# Substitutions in a minibinder against the L,D-peptidoglycan transpeptidase YkuD

The target is YkuD, an L,D-peptidoglycan transpeptidase of the ErfK/YbiS/YcfS/YnhG family from Alphaproteobacteria.

Target sequence: MTLTVYPDGRFEYPQGIVRCALGRGGVRAAKREGDGATPAGNYPLRRVFYRADRLTRPWTGLPVVALDTDDAWCDDPLDPHYNRRVRLPFTPSHERLWRDDSLYDIIIEIGHNDHPTRPFLGSAVFIHLARANYAPTRGCVALAPADMLDVLTLCDETTAITILAPGRPA

Starting binder: QKLTKEDKKIIKEVLKIIDKIETKQEAKNVIGALYQMLWNGGMRLPAYKVLMDAVHEKKKEVKR

A model of the two together, with the target as the first chain:
Amino acid sequence: MTLTVYPDGRFEYPQGIVRCALGRGGVRAAKREGDGATPAGNYPLRRVFYRADRLTRPWTGLPVVALDTDDAWCDDPLDPHYNRRVRLPFTPSHERLWRDDSLYDIIIEIGHNDHPTRPFLGSAVFIHLARANYAPTRGCVALAPADMLDVLTLCDETTAITILAPGRPA
Amino acid sequence: QKLTKEDKKIIKEVLKIIDKIETKQEAKNVIGALYQMLWNGGMRLPAYKVLMDAVHEKKKEVKR
């Protein structure tokens, strides 16, 4: 099964089309680290991370991991752990996954720039929860909580996401 | 965590609503409402788990 993201913020799955937020840099085929863009392409879904202190385990066919307070994601393009989950303390550049807001209460890891990782082509591109106003992300795809939970029920390890480039036919 | 008397009361009432679900969209609406109740402090995690499991099972049963 394939999820489809349109550059205008439509997210399509078997039950219909919902709104998503996208990177402030728009959708780009040639994403670079730090450009705020959502990478166009076709990516497998890897794992779900969730805040087990705030939510119960999501219903899904994907592997599920409870987040820990010391979970982080390396975004240093020159570090051997680039675009990998790491544990704090961690000296190279990284993003903490245990946030005070709700955005990372549920995260879907997607297979962007990960097998193999290539320096500077981007990191930490997830599907995560949207702000109520669907504010642009730094490159992730963001869904409202009800939409995220519904989408996850249809996902398994064979599921992919296709993110369409601007100006291409639907 | 164990269910309290209050949890059991909420579960009984919401299960009546879940039993009346006829479409996948109605199930999705209930899923969203349960999430909001949890977030707003209107439901404890043990009750939320029971009801989320129930609505997901119901969603699998409905054909529309």

Every structure and outcome here comes from computational prediction, and none from an assay.

## Trial 1: K24T

The predicted effect of K24T is a large decrease in binding relative to the starting design, our baseline. In binder helix 2, Lys24 grazes the target's Gln15, while threonine makes no lasting contact. So faint a contact does not explain so large a loss.

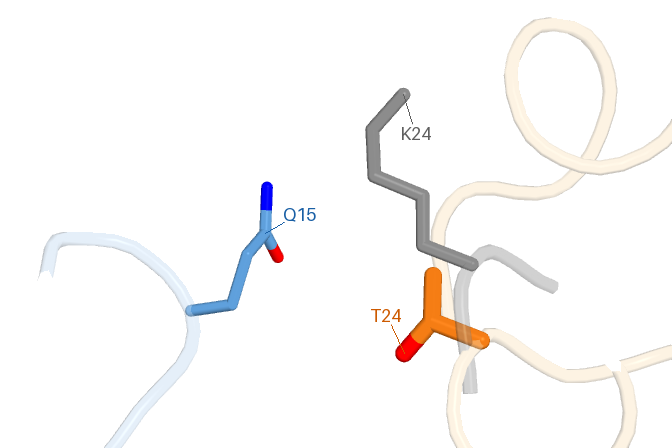
K24T near target Gln15, with the old side chain gray, the new one orange and target residues blue. Only one of the repeated predictions is pictured each time, with dashes for its possible hydrogen bonds; the text follows the consensus of the predictions, so the two can differ.

## Trial 2: E26D/K59F

The bottom line on E26D/K59F is much poorer predicted binding. Binder Glu26 has no stable target contact, but Lys59, in helix 3, forms a salt bridge with target Asp150 and a hydrogen bond with Thr153. The variant cannot be placed reliably. Phenylalanine can make neither bond, a plausible cause, although E26D may contribute.

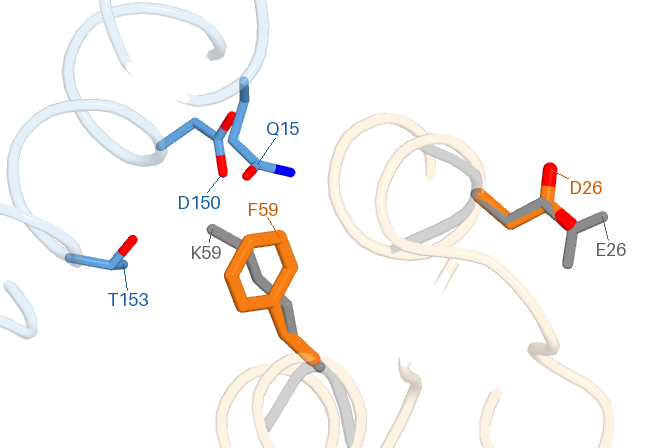
E26D/K59F overlaid on the baseline pose, with target Gln15, Asp150 and Thr153.

## Trial 3: Y35F

Consider Y35F, which is predicted to weaken binding sharply. Tyr35, in helix 2, rests against target Leu55, Pro145 and Leu149, and the variant's position on the target is uncertain. Only a hydroxyl is removed, so that group appears important, though these packing contacts do not show why.

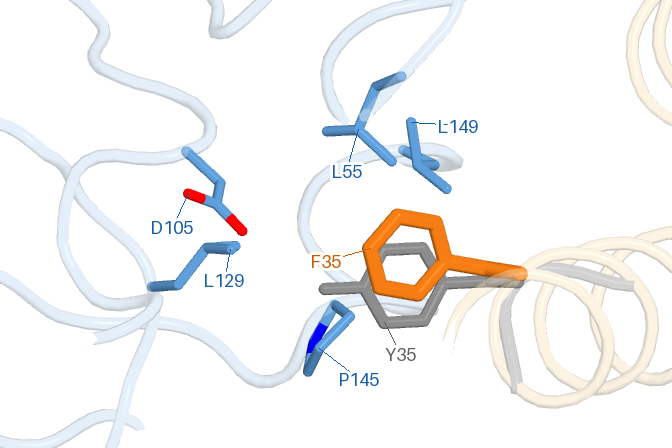
Y35F overlaid on the baseline pose, with target Leu55, Asp105, Leu129, Pro145 and Leu149.

## Trial 4: H56R

Of the baseline and the H56R variant, the better predicted binder is the baseline, by far. His56, in helix 3, lies against target Trp59, and with arginine no dependable arrangement emerges. A compact ring may fit beside the indole better than a long, charged chain.

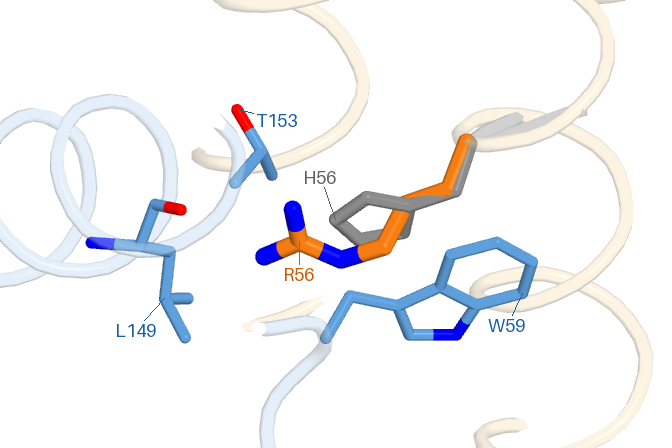
H56R overlaid on the baseline pose, with target Trp59, Leu149 and Thr153.

## Trial 5: K28P/K59R

Against the target, K28P/K59R is predicted to perform far worse than the baseline. Binder Lys28 forms a hydrogen bond with target Tyr13 and a salt bridge with Asp147, and lies against Asp147 and Asp150. The variant has no trustworthy placement. Proline removes that charge and may distort helix 2, whereas arginine keeps the charge at 59, but this trial cannot separate them.

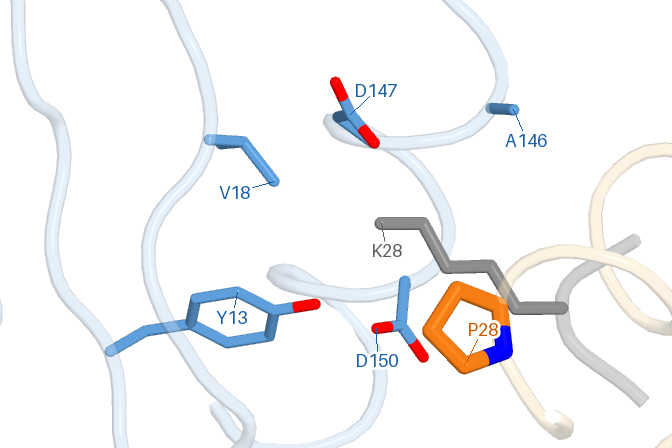
K28P with target Tyr13, Val18, Ala146, Asp147 and Asp150.

## Trial 6: K28Q

For K28Q, the computed change in binding is a large decrease. Again the binder cannot be placed with confidence. Glutamine suits a helix but cannot form a salt bridge, which suggests that positive charge matters beside target Asp147 and Asp150.

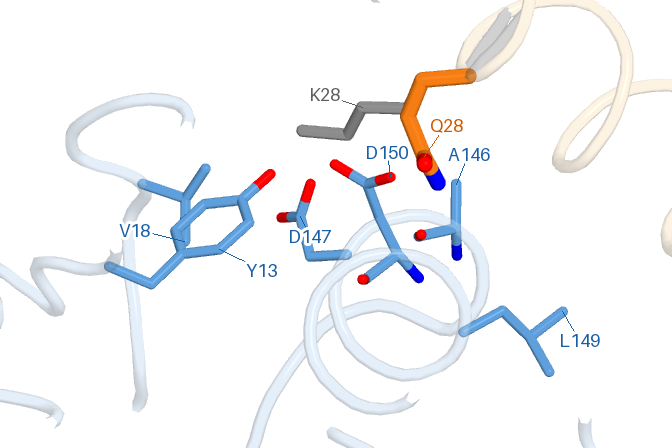
K28Q overlaid on the baseline pose, with target Tyr13, Val18, Ala146, Asp147, Leu149 and Asp150.

## Trial 7: K59R

The bottom line on K59R is improved predicted binding. Arginine keeps the salt bridge to target Asp150, although the hydrogen bond to Thr153 disappears, as does binder Tyr35's contact with target Leu55. Its broad guanidinium group may pair better with the carboxylate. K59R enters the baseline, and proline becomes the likely cause of the loss in trial 5.

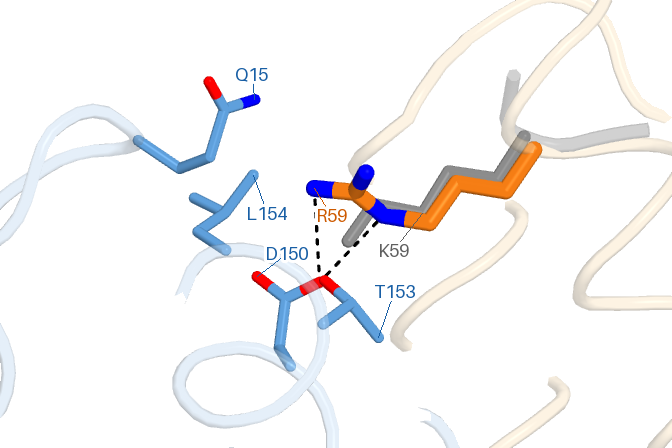
K59R with target Gln15, Asp150, Thr153 and Leu154.

## Trial 8: G32D

Consider G32D, which is expected to worsen binding greatly. Gly32, in helix 2, just brushes target Ala146, and the variant has no reliable binding position. Aspartate probably crowds this spot while bringing negative charge near target Asp147.

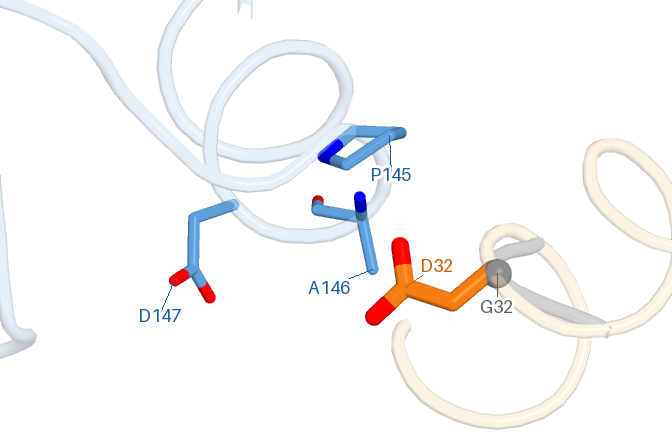
G32D overlaid on the baseline pose, with target Pro145, Ala146 and Asp147.

## Trial 9: L45M/E57D

Between the baseline and L45M/E57D, the better predicted binder is the baseline. In helix 3, Met45 keeps leucine's contacts with target Arg54 and Leu55 and adds Thr56. Binder Glu57 lies against target Trp59, which the shorter aspartate hardly reaches. Lost packing or aspartate's weaker helix preference could be responsible, but neither substitution is tested alone.

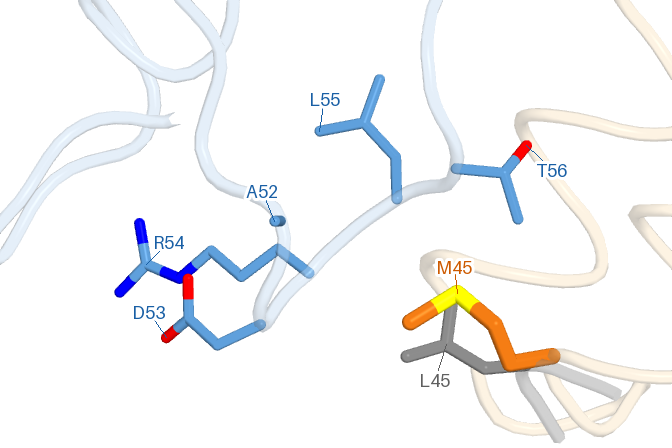
L45M with target Ala52, Asp53, Arg54, Leu55 and Thr56.

## Trial 10: A33M/L38R

The A33M/L38R variant is predicted to perform better than the baseline. Both sites lie in helix 2, and position 33 holds no target contact before or after. Leu38 leans on target Leu55, whereas Arg38 lies along Arg54 and hydrogen-bonds to the backbone of target Asp53 and Arg54. Arginine's reach and many donors suit such a loop.

Binder Lys28 also gains contact with target Ala146, while Tyr35 trades Leu149 for Leu55 and hydrogen-bonds to Asp105, a possible role for its hydroxyl. The contacts point toward L38R, but the gain belongs to the pair, and both join the baseline.

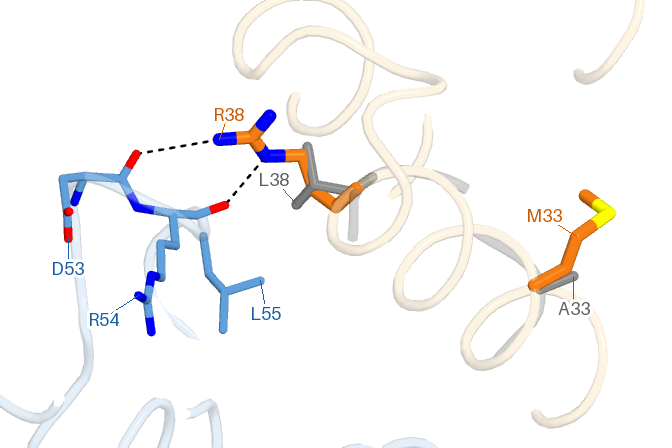
A33M/L38R with target Asp53, Arg54 and Leu55.

## Trial 11: I31F/W39T

The predicted change for I31F/W39T is an increase in binding. In helix 2, Ile31 touches only target Leu149, while Phe31 spreads across Leu149, Asp150 and Thr153. Binder Trp39 lies against target Arg54 and Ser102, but threonine merely grazes Asp105. Binder Met52 now meets target Leu149, and Glu57 leaves target Trp59.

Broader coverage of the target helix may outweigh the lost tryptophan contacts, or removing that bulk may itself help. Both substitutions are carried forward.

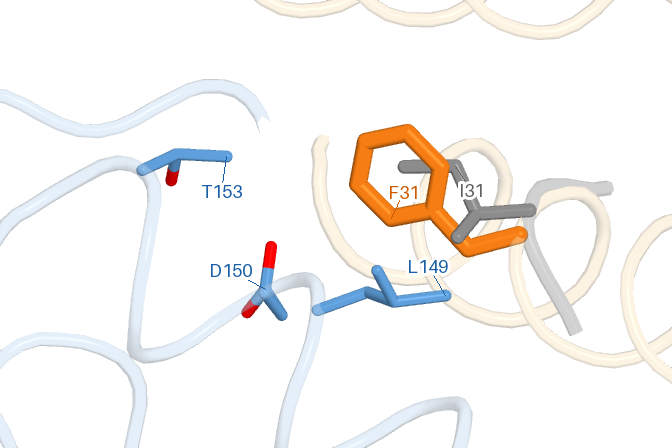
I31F with target Leu149, Asp150 and Thr153.

## Trial 12: L45E

The bottom line on L45E is that predicted binding is about unchanged. Binder Leu45 touches target Leu55 and Thr56, and glutamate keeps only Thr56, while binder Glu57 returns to target Trp59. A hydrophobic side chain seems dispensable at 45. The baseline keeps leucine.

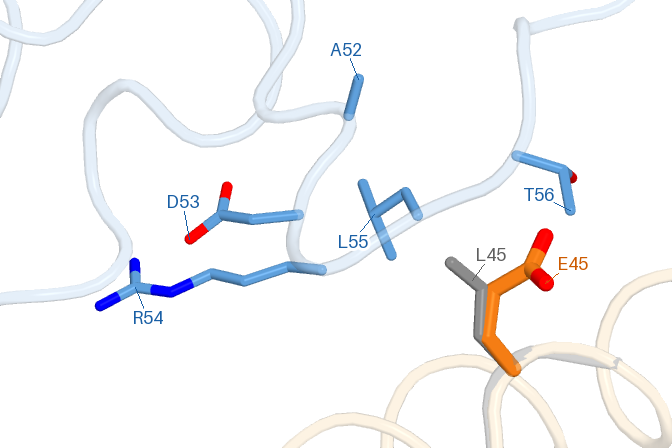
L45E with target Ala52, Asp53, Arg54, Leu55 and Thr56.

## Trial 13: K28S

Consider K28S, which is predicted to weaken binding. Serine hydrogen-bonds to the backbone of target Ala146 and still touches Asp150, but loses lysine's bonds to Tyr13 and Asp147. As with glutamine, a neutral polar group appears to be a poor replacement for the charge.

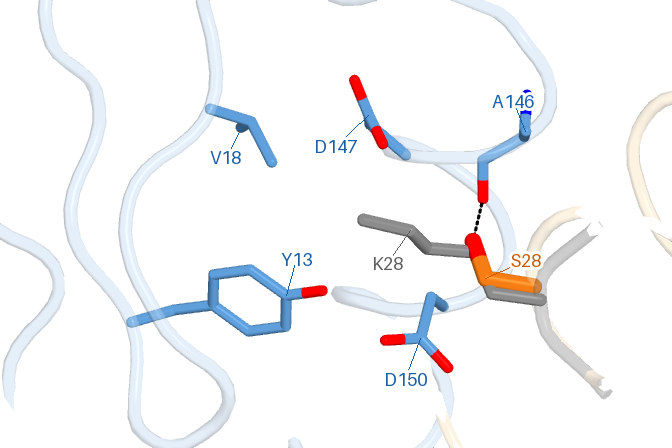
K28S with target Tyr13, Val18, Ala146, Asp147 and Asp150.

## Trial 14: R38Q/R59Y

Of the baseline and R38Q/R59Y, the baseline is the stronger predicted binder. Gln38 stays against target Arg54 and keeps that backbone hydrogen bond, but loses the one to target Asp53. Binder Tyr59 touches target Thr153 and offers Asp150 a hydrogen bond in place of the salt bridge.

Binder His56 gains hydrogen bonds to target Trp59 and Thr153, while Phe31 loses Thr153 and Met52 loses Leu149. The new bonds apparently do not compensate, and either substitution could be responsible.

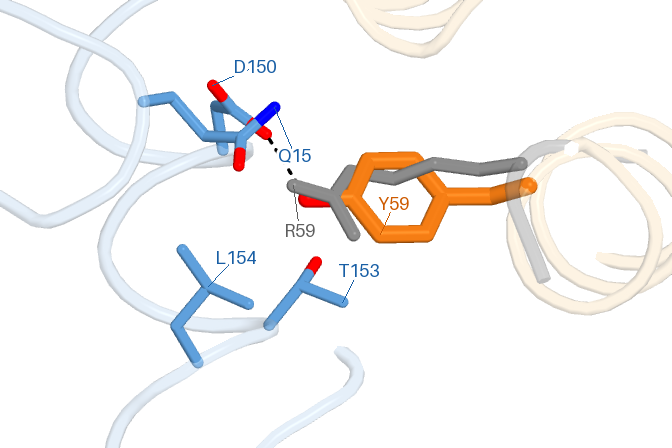
R59Y with target Gln15, Asp150, Thr153 and Leu154.

## Trial 15: K49H/M52R

Against the target, K49H/M52R is expected to perform worse than the baseline. In helix 3, His49 touches target Thr56 just as lysine does. Arg52 abandons methionine's contact with target Leu149 to lie against Trp59 and hydrogen-bond to Thr56 and the Arg57 backbone. Binder Phe31 also loses target Asp150. Hydrophobic cover on Leu149 may be worth more than these polar bonds, though K49H could share the cost.

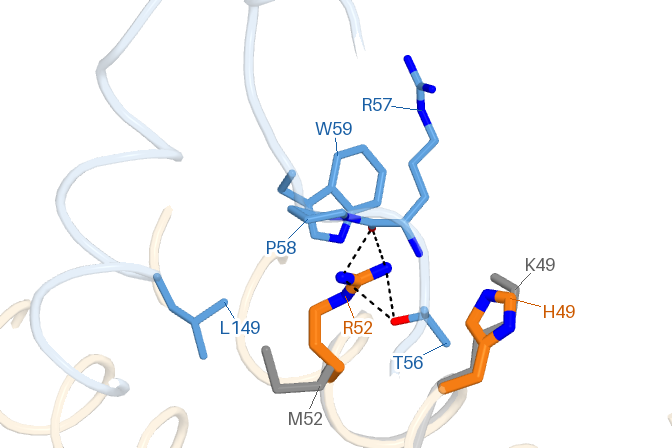
K49H/M52R with target Thr56, Arg57, Pro58, Trp59 and Leu149.

## Trial 16: R38M/R59Q

For R38M/R59Q, the modelled change in binding is a decrease. Met38 only skims target Arg54 and makes neither of arginine's backbone hydrogen bonds. Binder Gln59 reduces the Asp150 salt bridge to a hydrogen bond, while His56 gains contact with target Thr153. As in trial 14, both arginines go together, so their individual worth is unresolved.

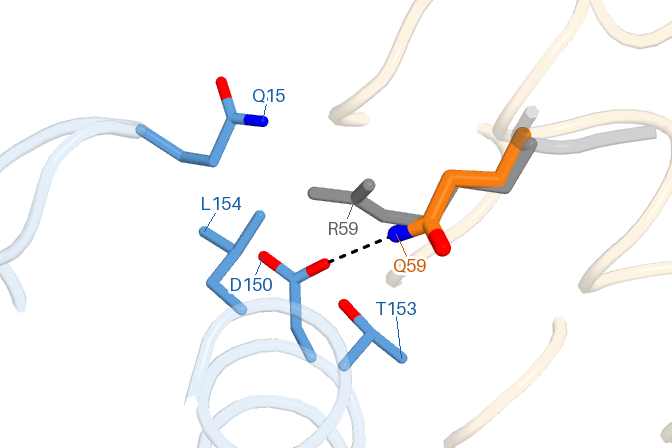
R59Q with target Gln15, Asp150, Thr153 and Leu154.

## Trial 17: K24R

The bottom line on K24R is essentially unaffected predicted binding. In the baseline, binder Lys24 now rests against target Gln15, which arginine touches only lightly. Taken with K24T, this suggests that length or positive charge matters more than that particular contact. Lysine stays.

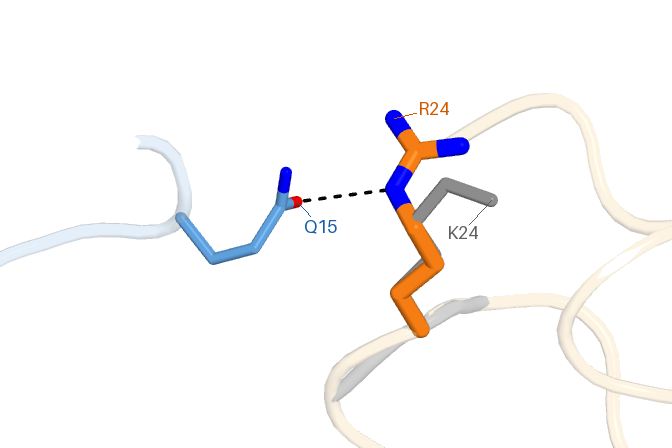
K24R beside target Gln15.

## What the target wants from a binder

The best design comes from trial 11 and carries I31F/A33M/L38R/W39T/K59R. It is predicted to bind far better than the starting design, with a confidently modelled interface.

Final binder: QKLTKEDKKIIKEVLKIIDKIETKQEAKNVFGMLYQMRTNGGMRLPAYKVLMDAVHEKRKEVKR

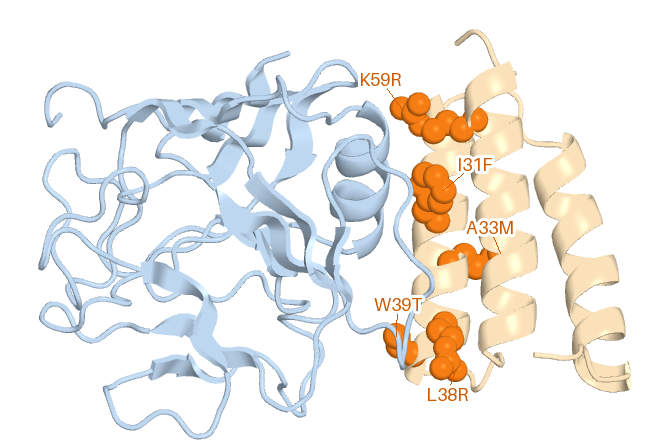
The final complex, with the target pale blue, the binder pale orange and side chains that differ from the start as orange spheres.

The predictions favor positive charge facing the target's acidic helix: binder Lys28 at Asp147, and Arg59, in preference to lysine, at Asp150. They also favor hydrophobic cover on target Leu149 from Phe31 and Met52, and long-reaching hydrogen-bond donors from Arg38 to the target's Asp53–Arg54 backbone. The evidence for these last three positions comes from paired substitutions.

Binder Tyr35 is favored with its hydroxyl, packing among target Leu55, Leu129 and Pro145 and bonding to Asp105. The binder's His56 is favored over arginine beside target Trp59, which binder Asp53 also engages. Binder Leu45, Tyr48 and Lys49 line target Thr56. Position 45 tolerates glutamate, position 24 accepts lysine or arginine, and tryptophan is not required at 39.

The predictions disfavor neutral residues at binder position 28, threonine at 24, aspartate at 32, phenylalanine at 35, and variants that trade away salt bridges or hydrophobic packing for neutral hydrogen bonds.